Side-chain changes in a minibinder against a response regulator receiver protein

The target is a response regulator receiver protein from Methylobacteriaceae.

Target sequence: MTPPTLPLSGRRILVVEDEYFIAIEMERWLQEAGAEVAGPVPDAERALALIETESLDAAVLDIHLDGEPAYVVADRLTERGVPYLFATGEVRIAEGSDYRSHPVLGKPILDDELLRAVSQLIAH

Starting binder sequence: SEAEIVRKMIRFLLQMPSPEHAERTYESGVRLLRELGYERYLEVFREALERWPSVSPEEIDAVADELVRRAQ

The predicted pose of the binder on its target:
């Protein structure tokens, strides 16, 4: 008897994360749940390049939120209809903006919490 | 540097909120250490897991520094 399909099987998830080992961990967690990972990439410039060329089901954004690069990536994902979440230890989301309506994961990023949040993004 | 990477890995492990998260983080970290060729840190990384239940948030940085220094 074959096991059930993995929760993220057939999904392609962009990971934007500037800390090397966390990026590797997130990639592994998503892959163990069945996903393909775009990246991981460490910054907005490389993320935007992937958004241009890849078919994405969701994105995890773990980059500086006090600078405009994080919001540029979020805006481009919105334009492409790609749901996303922020993964940050600094919860400074621009007041009165659409960015506040997206999930935010606090650090330390937990494997089960990340997988649940990404699955919920894709289901809605 | 490899010491800085391992220090951050130990800090991450010591921040885990439950034994289950700490154990999974340990297992994943062991695989990463082997992939990177950082096997000399495996013993202190295992010690980090063993000490996890007794390390308070205030002690995390000091414990991570101690363990990395001992492996160098």
């Amino acid at each position: 008897m074959t096991p059930p399909t993995l929760p993220l099987s057939g999904r392609r998830i962009l990971v934007v994360e500037d800390e090397y080992f966390i990026a590797i961990e997130m990639e592994r967690w998503l892959q163990e749940a069945g996903a393909e990972v775009a990246g991981p990439v460490p910054d907005a410039e490389r993320a935007l390049a992937l958004i241009e060329t890849e078919s994405l089901d969701a994105a995890v954004l773990d980059i500086h939120l006090d600078g405009e690069p994080a919001y540029v990536v979020a805006d481009r994902l919105t334009e492409r209809g790609v749901p996303y979440l922020f993964a940050t230890g600094e919860v400074r989301i621009a007041e009165g903006s659409d960015y506040r309506s997206h999930p935010v994961l606090g650090k330390p990023i937990l494997d089960d919490e990340l997988l649940r949040a990404v699955s919920q993004l894709i289901a809605h | 540097s490899e010491a800085e990477i391992v220090r951050k890995m130990i800090r991450f492990l010591l921040q885990m909120p439950s034994p289950e998260h700490a154990e999974r983080t340990y297992e994943s970290g062991v695989r990463l250490l082997r992939e990177l060729g950082y096997e000399r840190y495996l013993e202190v990384f295992r010690e980090a897991l063993e000490r996890w239940p007794s390390v308070s948030p205030e002690e995390i940085d000091a414990v991570a520094d101690e363990l990395v220094r001992r492996a160098q």

All structures and binding effects described here are computed predictions rather than measurements.

The first candidate carries F12R. In the starting design, F12 in the binder's first helix lies against target F21, W29 and P108. For the complex, this is predicted to be a strongly affinity-enhancing change, and the candidate becomes the current lead. R12 rests against target F21, I22 and E25, forms a salt bridge with E25 and donates a hydrogen bond to the backbone of I109. Binder T25 and S28 also settle against target F21, while binder K8 loses its contacts and S28 its hydrogen bond to E25. Arginine probably suits the site because its long stem covers nonpolar surface while its charged tip reaches polar partners.

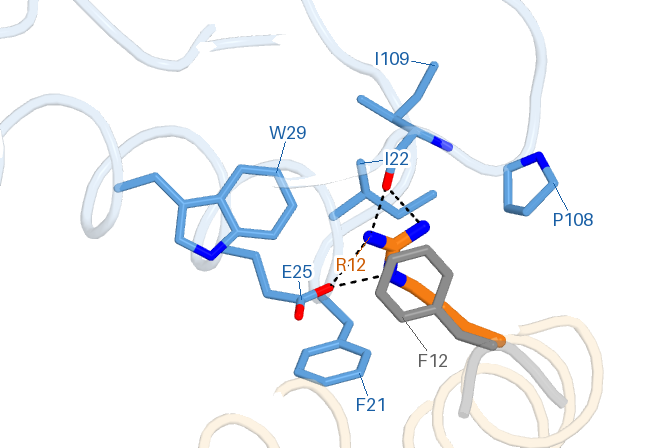
F12R beside target F21, I22, E25, W29, P108 and I109, with the old side chain in gray, the new one in orange and target residues in blue. The close-ups each come from a single predicted structure, whose polar contacts are dashed; a bond that most other predictions lack is treated as absent in the text.

The next candidate combines M9Y, R24Y, G29K and L32Y. Binder M9 and L32 contact target F21, L32 also meets Y20, G29 only grazes F21, and R24 pairs with target D111. Predicted target engagement falls far below that of the current lead, and no reliable binding pose emerges. Crowding around F21 and loss of the salt bridge are both plausible causes, but the changes cannot be separated.

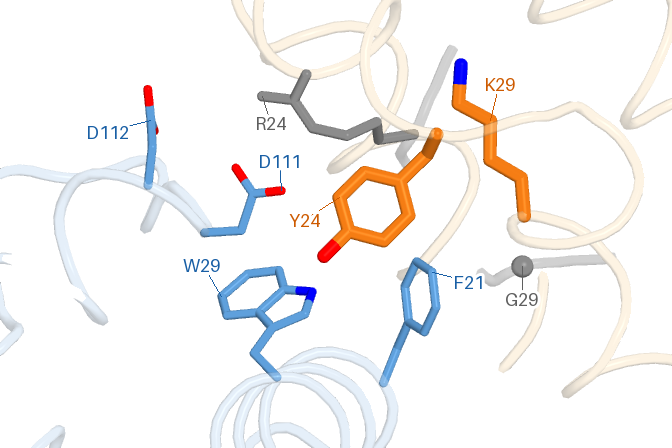
R24Y and G29K overlaid on the lead's pose, near target F21, W29, D111 and D112.

I5L, Q15D, T25V and D65A are made together. Binder Q15 lies against target P108 and T25 against F21, while I5 and D65 have no lasting contact. With these changes the binder is predicted to bind more tightly, and all are carried into the new current lead. L5 now reaches target Y20, which binder L36 leaves, and V25 stays on F21. D15 scarcely meets P108, and A65 remains out of contact. Better nonpolar contact with the aromatic rings may explain the gain, though no single change can be credited.

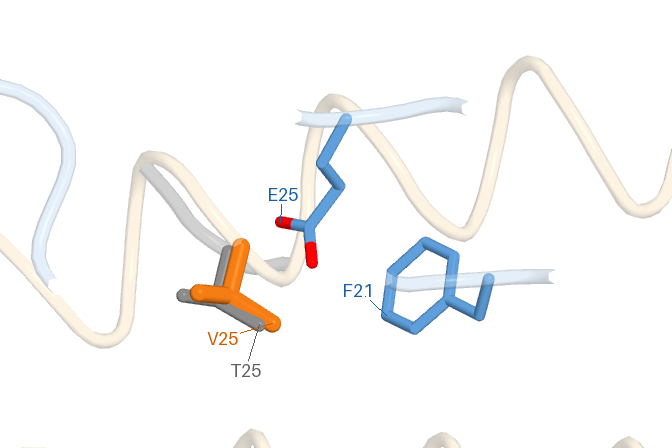
T25V beside target F21 and E25.

Another candidate carries L5E, M9N, R12L and R31E. Binder L5 and M9 cover target Y20 and F21, R12 holds E25 and the I109 backbone, and R31 lies against the like-charged target R28. The set is predicted to be strongly affinity-reducing, and the binder adopts a different pose. E5 hydrogen-bonds to target Y20, N9 to the backbone of D18 and Y20, and L12 lies against E19 and I22, while E31 finds no steady partner. The new hydrogen bonds apparently do not make up for the interactions given up.

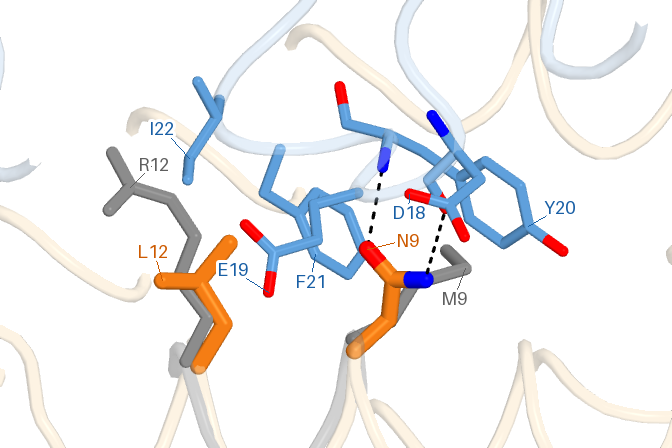
R12L and M9N near target D18, E19, Y20, F21 and I22, with the earlier binder overlaid on the new pose.

A3P, D15Q, E39D and S56P follow. Of the binder residues replaced, only D15 approaches the target, brushing P108. Modelled engagement is comparable to that of the current lead, which is retained. Q15 regains its contact with target P108, and the other new residues stay clear of the interface. That contact seems to matter little, unless the accompanying changes offset it.

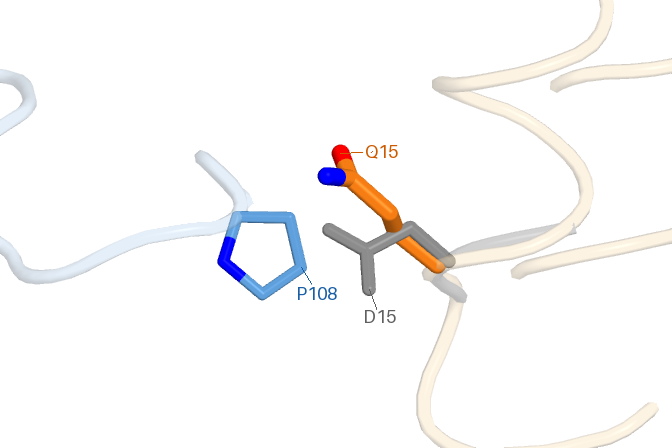
D15Q beside target P108.

R12V is tested alone, replacing the binder arginine that spans target F21, I22, E25 and the I109 backbone. With valine, the binder is expected to bind far less tightly, and the prediction settles on no dependable pose. A short, branched hydrocarbon can supply neither the salt bridge nor the hydrogen bond, and it probably lacks the reach to cover the same surface.

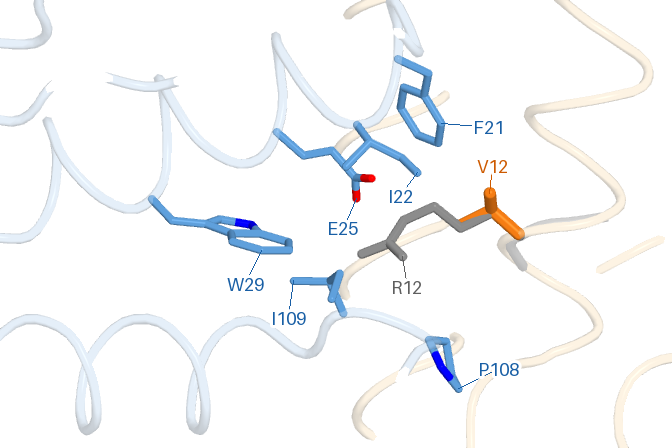
R12V overlaid on the lead's pose, near target F21, I22, E25, W29, P108 and I109.

The next set is K8H, R12K, R24N and G29M. Binder K8 has no steady contact and G29 hardly meets target F21, whereas R12 and R24 form salt bridges with target E25 and D111. The computed effect is a large loss of affinity, with the binder's placement left uncertain. Lysine keeps the positive charge but lacks arginine's broad hydrogen-bonding group. It may therefore be a poor substitute, although the lost charge at 24 or added bulk at 29 could equally be responsible.

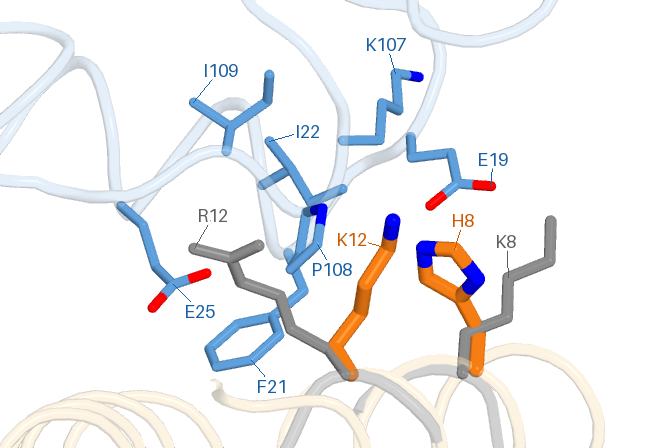
R12K and K8H overlaid on the lead's pose, near target E19, F21, I22, E25, K107, P108 and I109.

M9R replaces a methionine in the binder's first helix that rests on target F21. Predicted engagement is greatly reduced relative to the current lead, and no convincing complex forms in the model. The likely reason is that a charged group is costly to bury in this nonpolar contact. Unlike R12, an arginine here may have no acidic partner suitably placed.

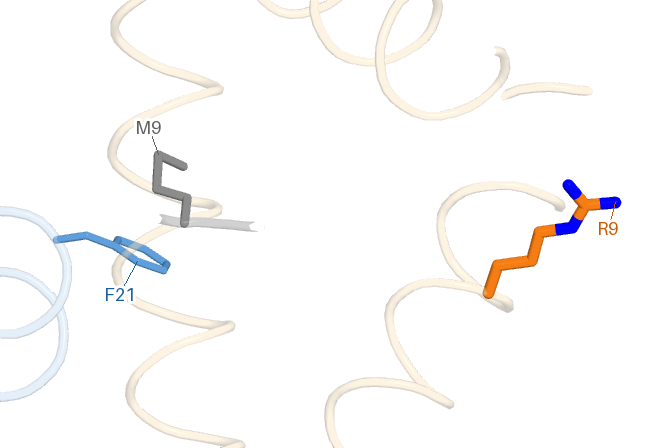
M9R overlaid on the lead's pose, beside target F21.

H21P, E43P, L49F and S56P are introduced together. Binder H21 lies against target L110 and hydrogen-bonds to D112, while the others make no lasting target contact. In the prediction, this binder appears to bind much less tightly and has no well-defined pose. Proline cannot reproduce the histidine's hydrogen bond, and prolines at 21 and 43 may disturb the binder's second and third helices. Damage to the fold is thus as plausible as loss of a contact.

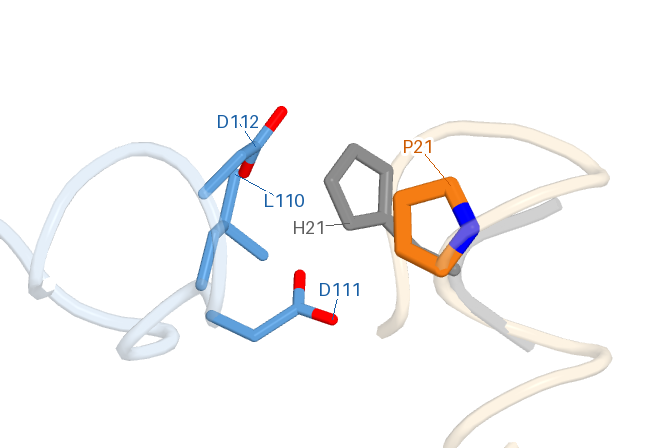
H21P overlaid on the lead's pose, near target L110, D111 and D112.

A further candidate carries D15Q, V25S, L32I and A65D. Binder V25 sits on target F21 and L32 on both Y20 and F21, while D15 skims P108 and A65 is away from the interface. The combination is predicted to be affinity-reducing. S25 leaves F21, I32 exchanges target Y20 for I24, and Q15 meets P108. Binder L5 shifts from Y20 to F21, K8 pairs with target E19, and R12 lies less closely against I22 and E25. Thinner coverage of the aromatic rings is a reasonable explanation, though no change is isolated.

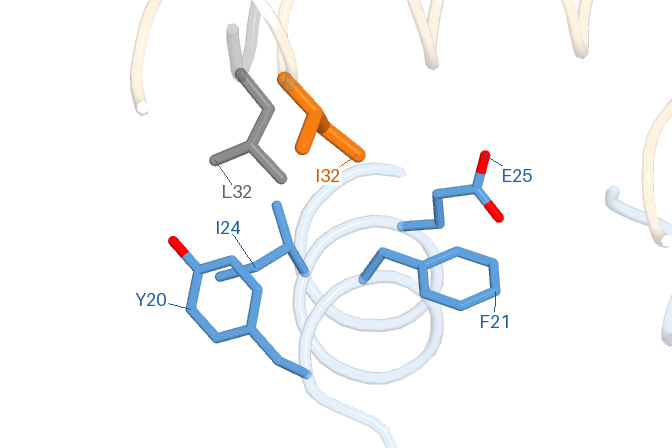
L32I beside target Y20, F21, I24 and E25.

M16F alters the loop after the binder's first helix, where methionine lies against target P108 and L110. Computed engagement drops far below that of the current lead, leaving no trustworthy pose. Both side chains are hydrophobic, so shape is the probable cause: a flexible methionine can follow the target's loop where a rigid ring may not fit.

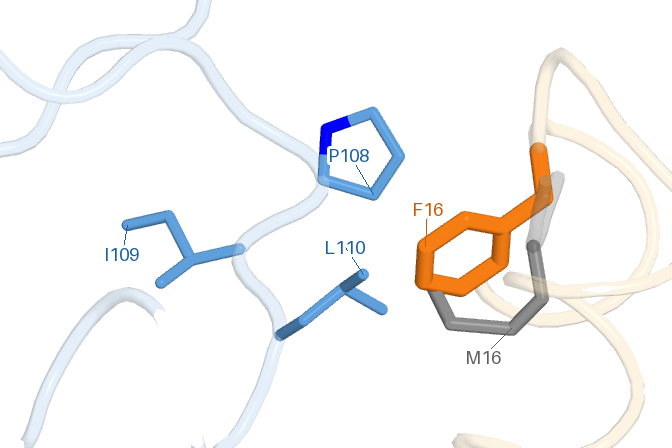
M16F overlaid on the lead's pose, near target P108, I109 and L110.

R12F, S28D, L32F and S56P make up the next candidate. Binder R12 bridges to target E25, S28 lies against F21 and E25, L32 covers Y20 and F21, and S56 makes no steady contact. With these changes, the binder is predicted to bind far more weakly, without a reliable pose. R12F undoes the earlier large gain and probably contributes. D28 would also put a negative charge beside target E25, and F32 may crowd the aromatic rings.

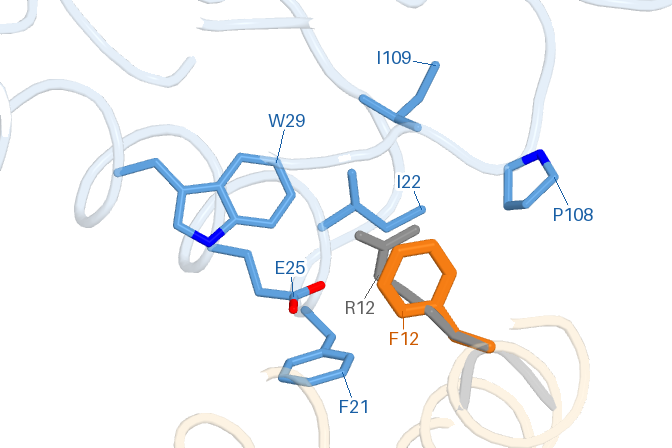
R12F overlaid on the lead's pose, near target F21, I22, E25, W29, P108 and I109.

R31Q changes a residue in the binder's second helix that lies against target R28, placing positive charges close together. For the complex, this is predicted to be an affinity-neutral change, and the current lead stands. Q31 keeps the contact with R28 without the charge, suggesting that the apparent repulsion costs little.

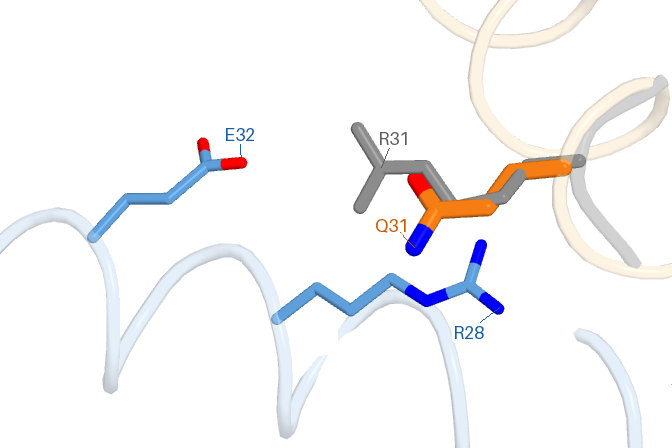
R31Q beside target R28 and E32.

R12M replaces the binder arginine that lies along target F21 and I22 and bonds to E25 and the I109 backbone. Modelled engagement is much poorer than in the current lead, and the binder finds no assured position. Methionine offers a long, flexible chain but no charge or hydrogen-bond donor. Together with the valine result, this suggests that nonpolar contact alone cannot match arginine here.

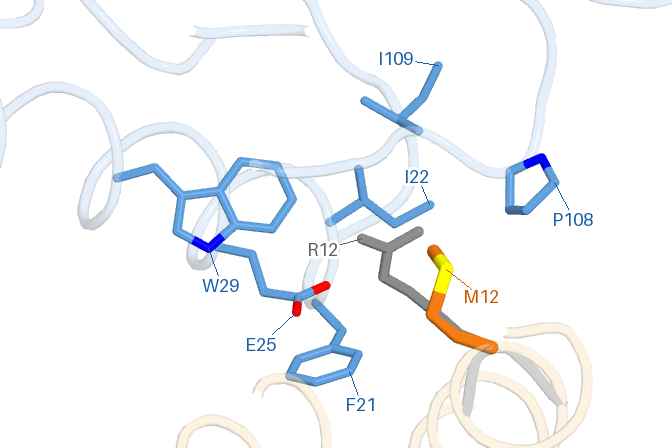
R12M overlaid on the lead's pose, near target F21, I22, E25, W29, P108 and I109.

R31K exchanges the binder arginine beside target R28 for lysine. With this change, the binder is expected to bind far less tightly, and no credible pose is found. The contacts do not explain the result, since lysine preserves the charge and uncharged glutamine is tolerated at the same position.

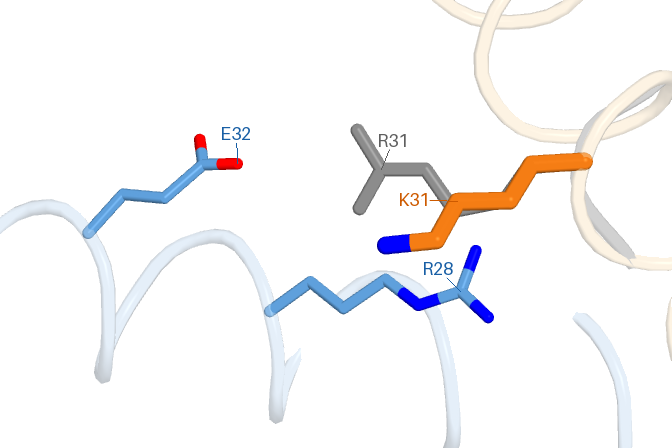
R31K overlaid on the lead's pose, near target R28 and E32.

E35L replaces a glutamate in the binder's second helix that forms a salt bridge with target R28. The change is predicted to leave affinity about the same, so it is not adopted. L35 makes no lasting contact with the target. The salt bridge seems dispensable, perhaps because it lies at the edge of the interface, where water competes for both charges.

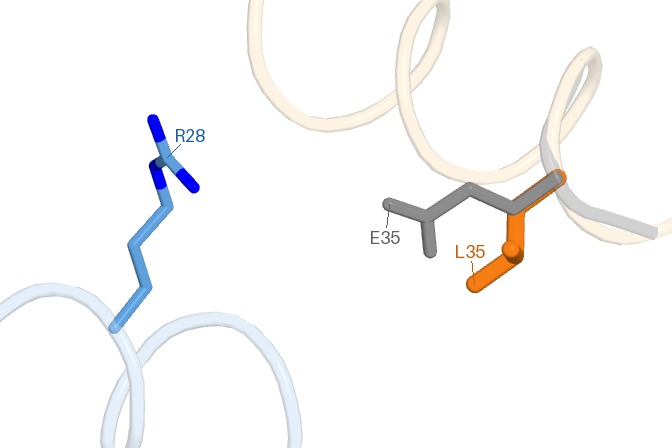
E35L beside target R28.

The best design overall carries I5L, F12R, Q15D, T25V and D65A. It has a confidently modelled interface and is predicted to bind far better than the starting design.

Final binder sequence: SEAELVRKMIRRLLDMPSPEHAERVYESGVRLLRELGYERYLEVFREALERWPSVSPEEIDAVAAELVRRAQ

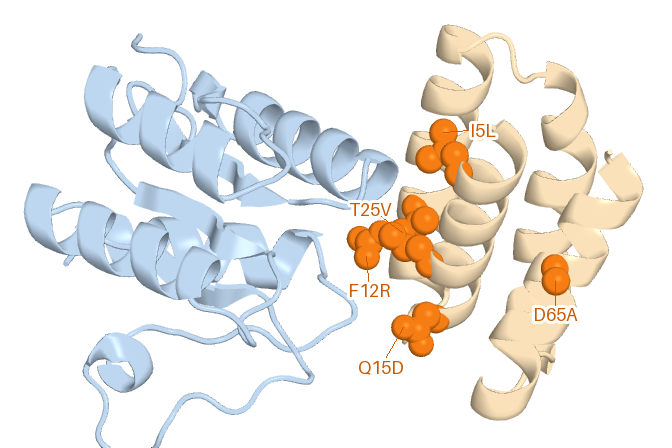
The whole final complex, with the target in pale blue, the binder in pale orange and the side chains that differ from the start as orange spheres.

For this target, the predictions favor arginine at binder position 12, where it can lie against target F21 and I22 while bonding to E25 and the I109 backbone. No other residue tried there matches it, although lysine and leucine appear only in combinations. They also favor nonpolar side chains of moderate size around target Y20 and F21, supplied by binder L5, M9, V25 and L32, with a small S28 alongside. Against target P108 and L110, flexible M16 is preferred to phenylalanine, and neighboring P17 adds contact with L110.

The best design also keeps binder H21 hydrogen-bonded to target D112 and R24 paired with D111, though neither is tested alone. Near target R28 there is more freedom, since glutamine at binder 31 and leucine at 35 are each tolerated. The predictions argue against arginine at 9, an aromatic ring at 16, lysine at 31 and purely nonpolar residues at 12. Less certainly, they discourage extra bulk or polarity around target F21 and prolines within the binder's second and third helices.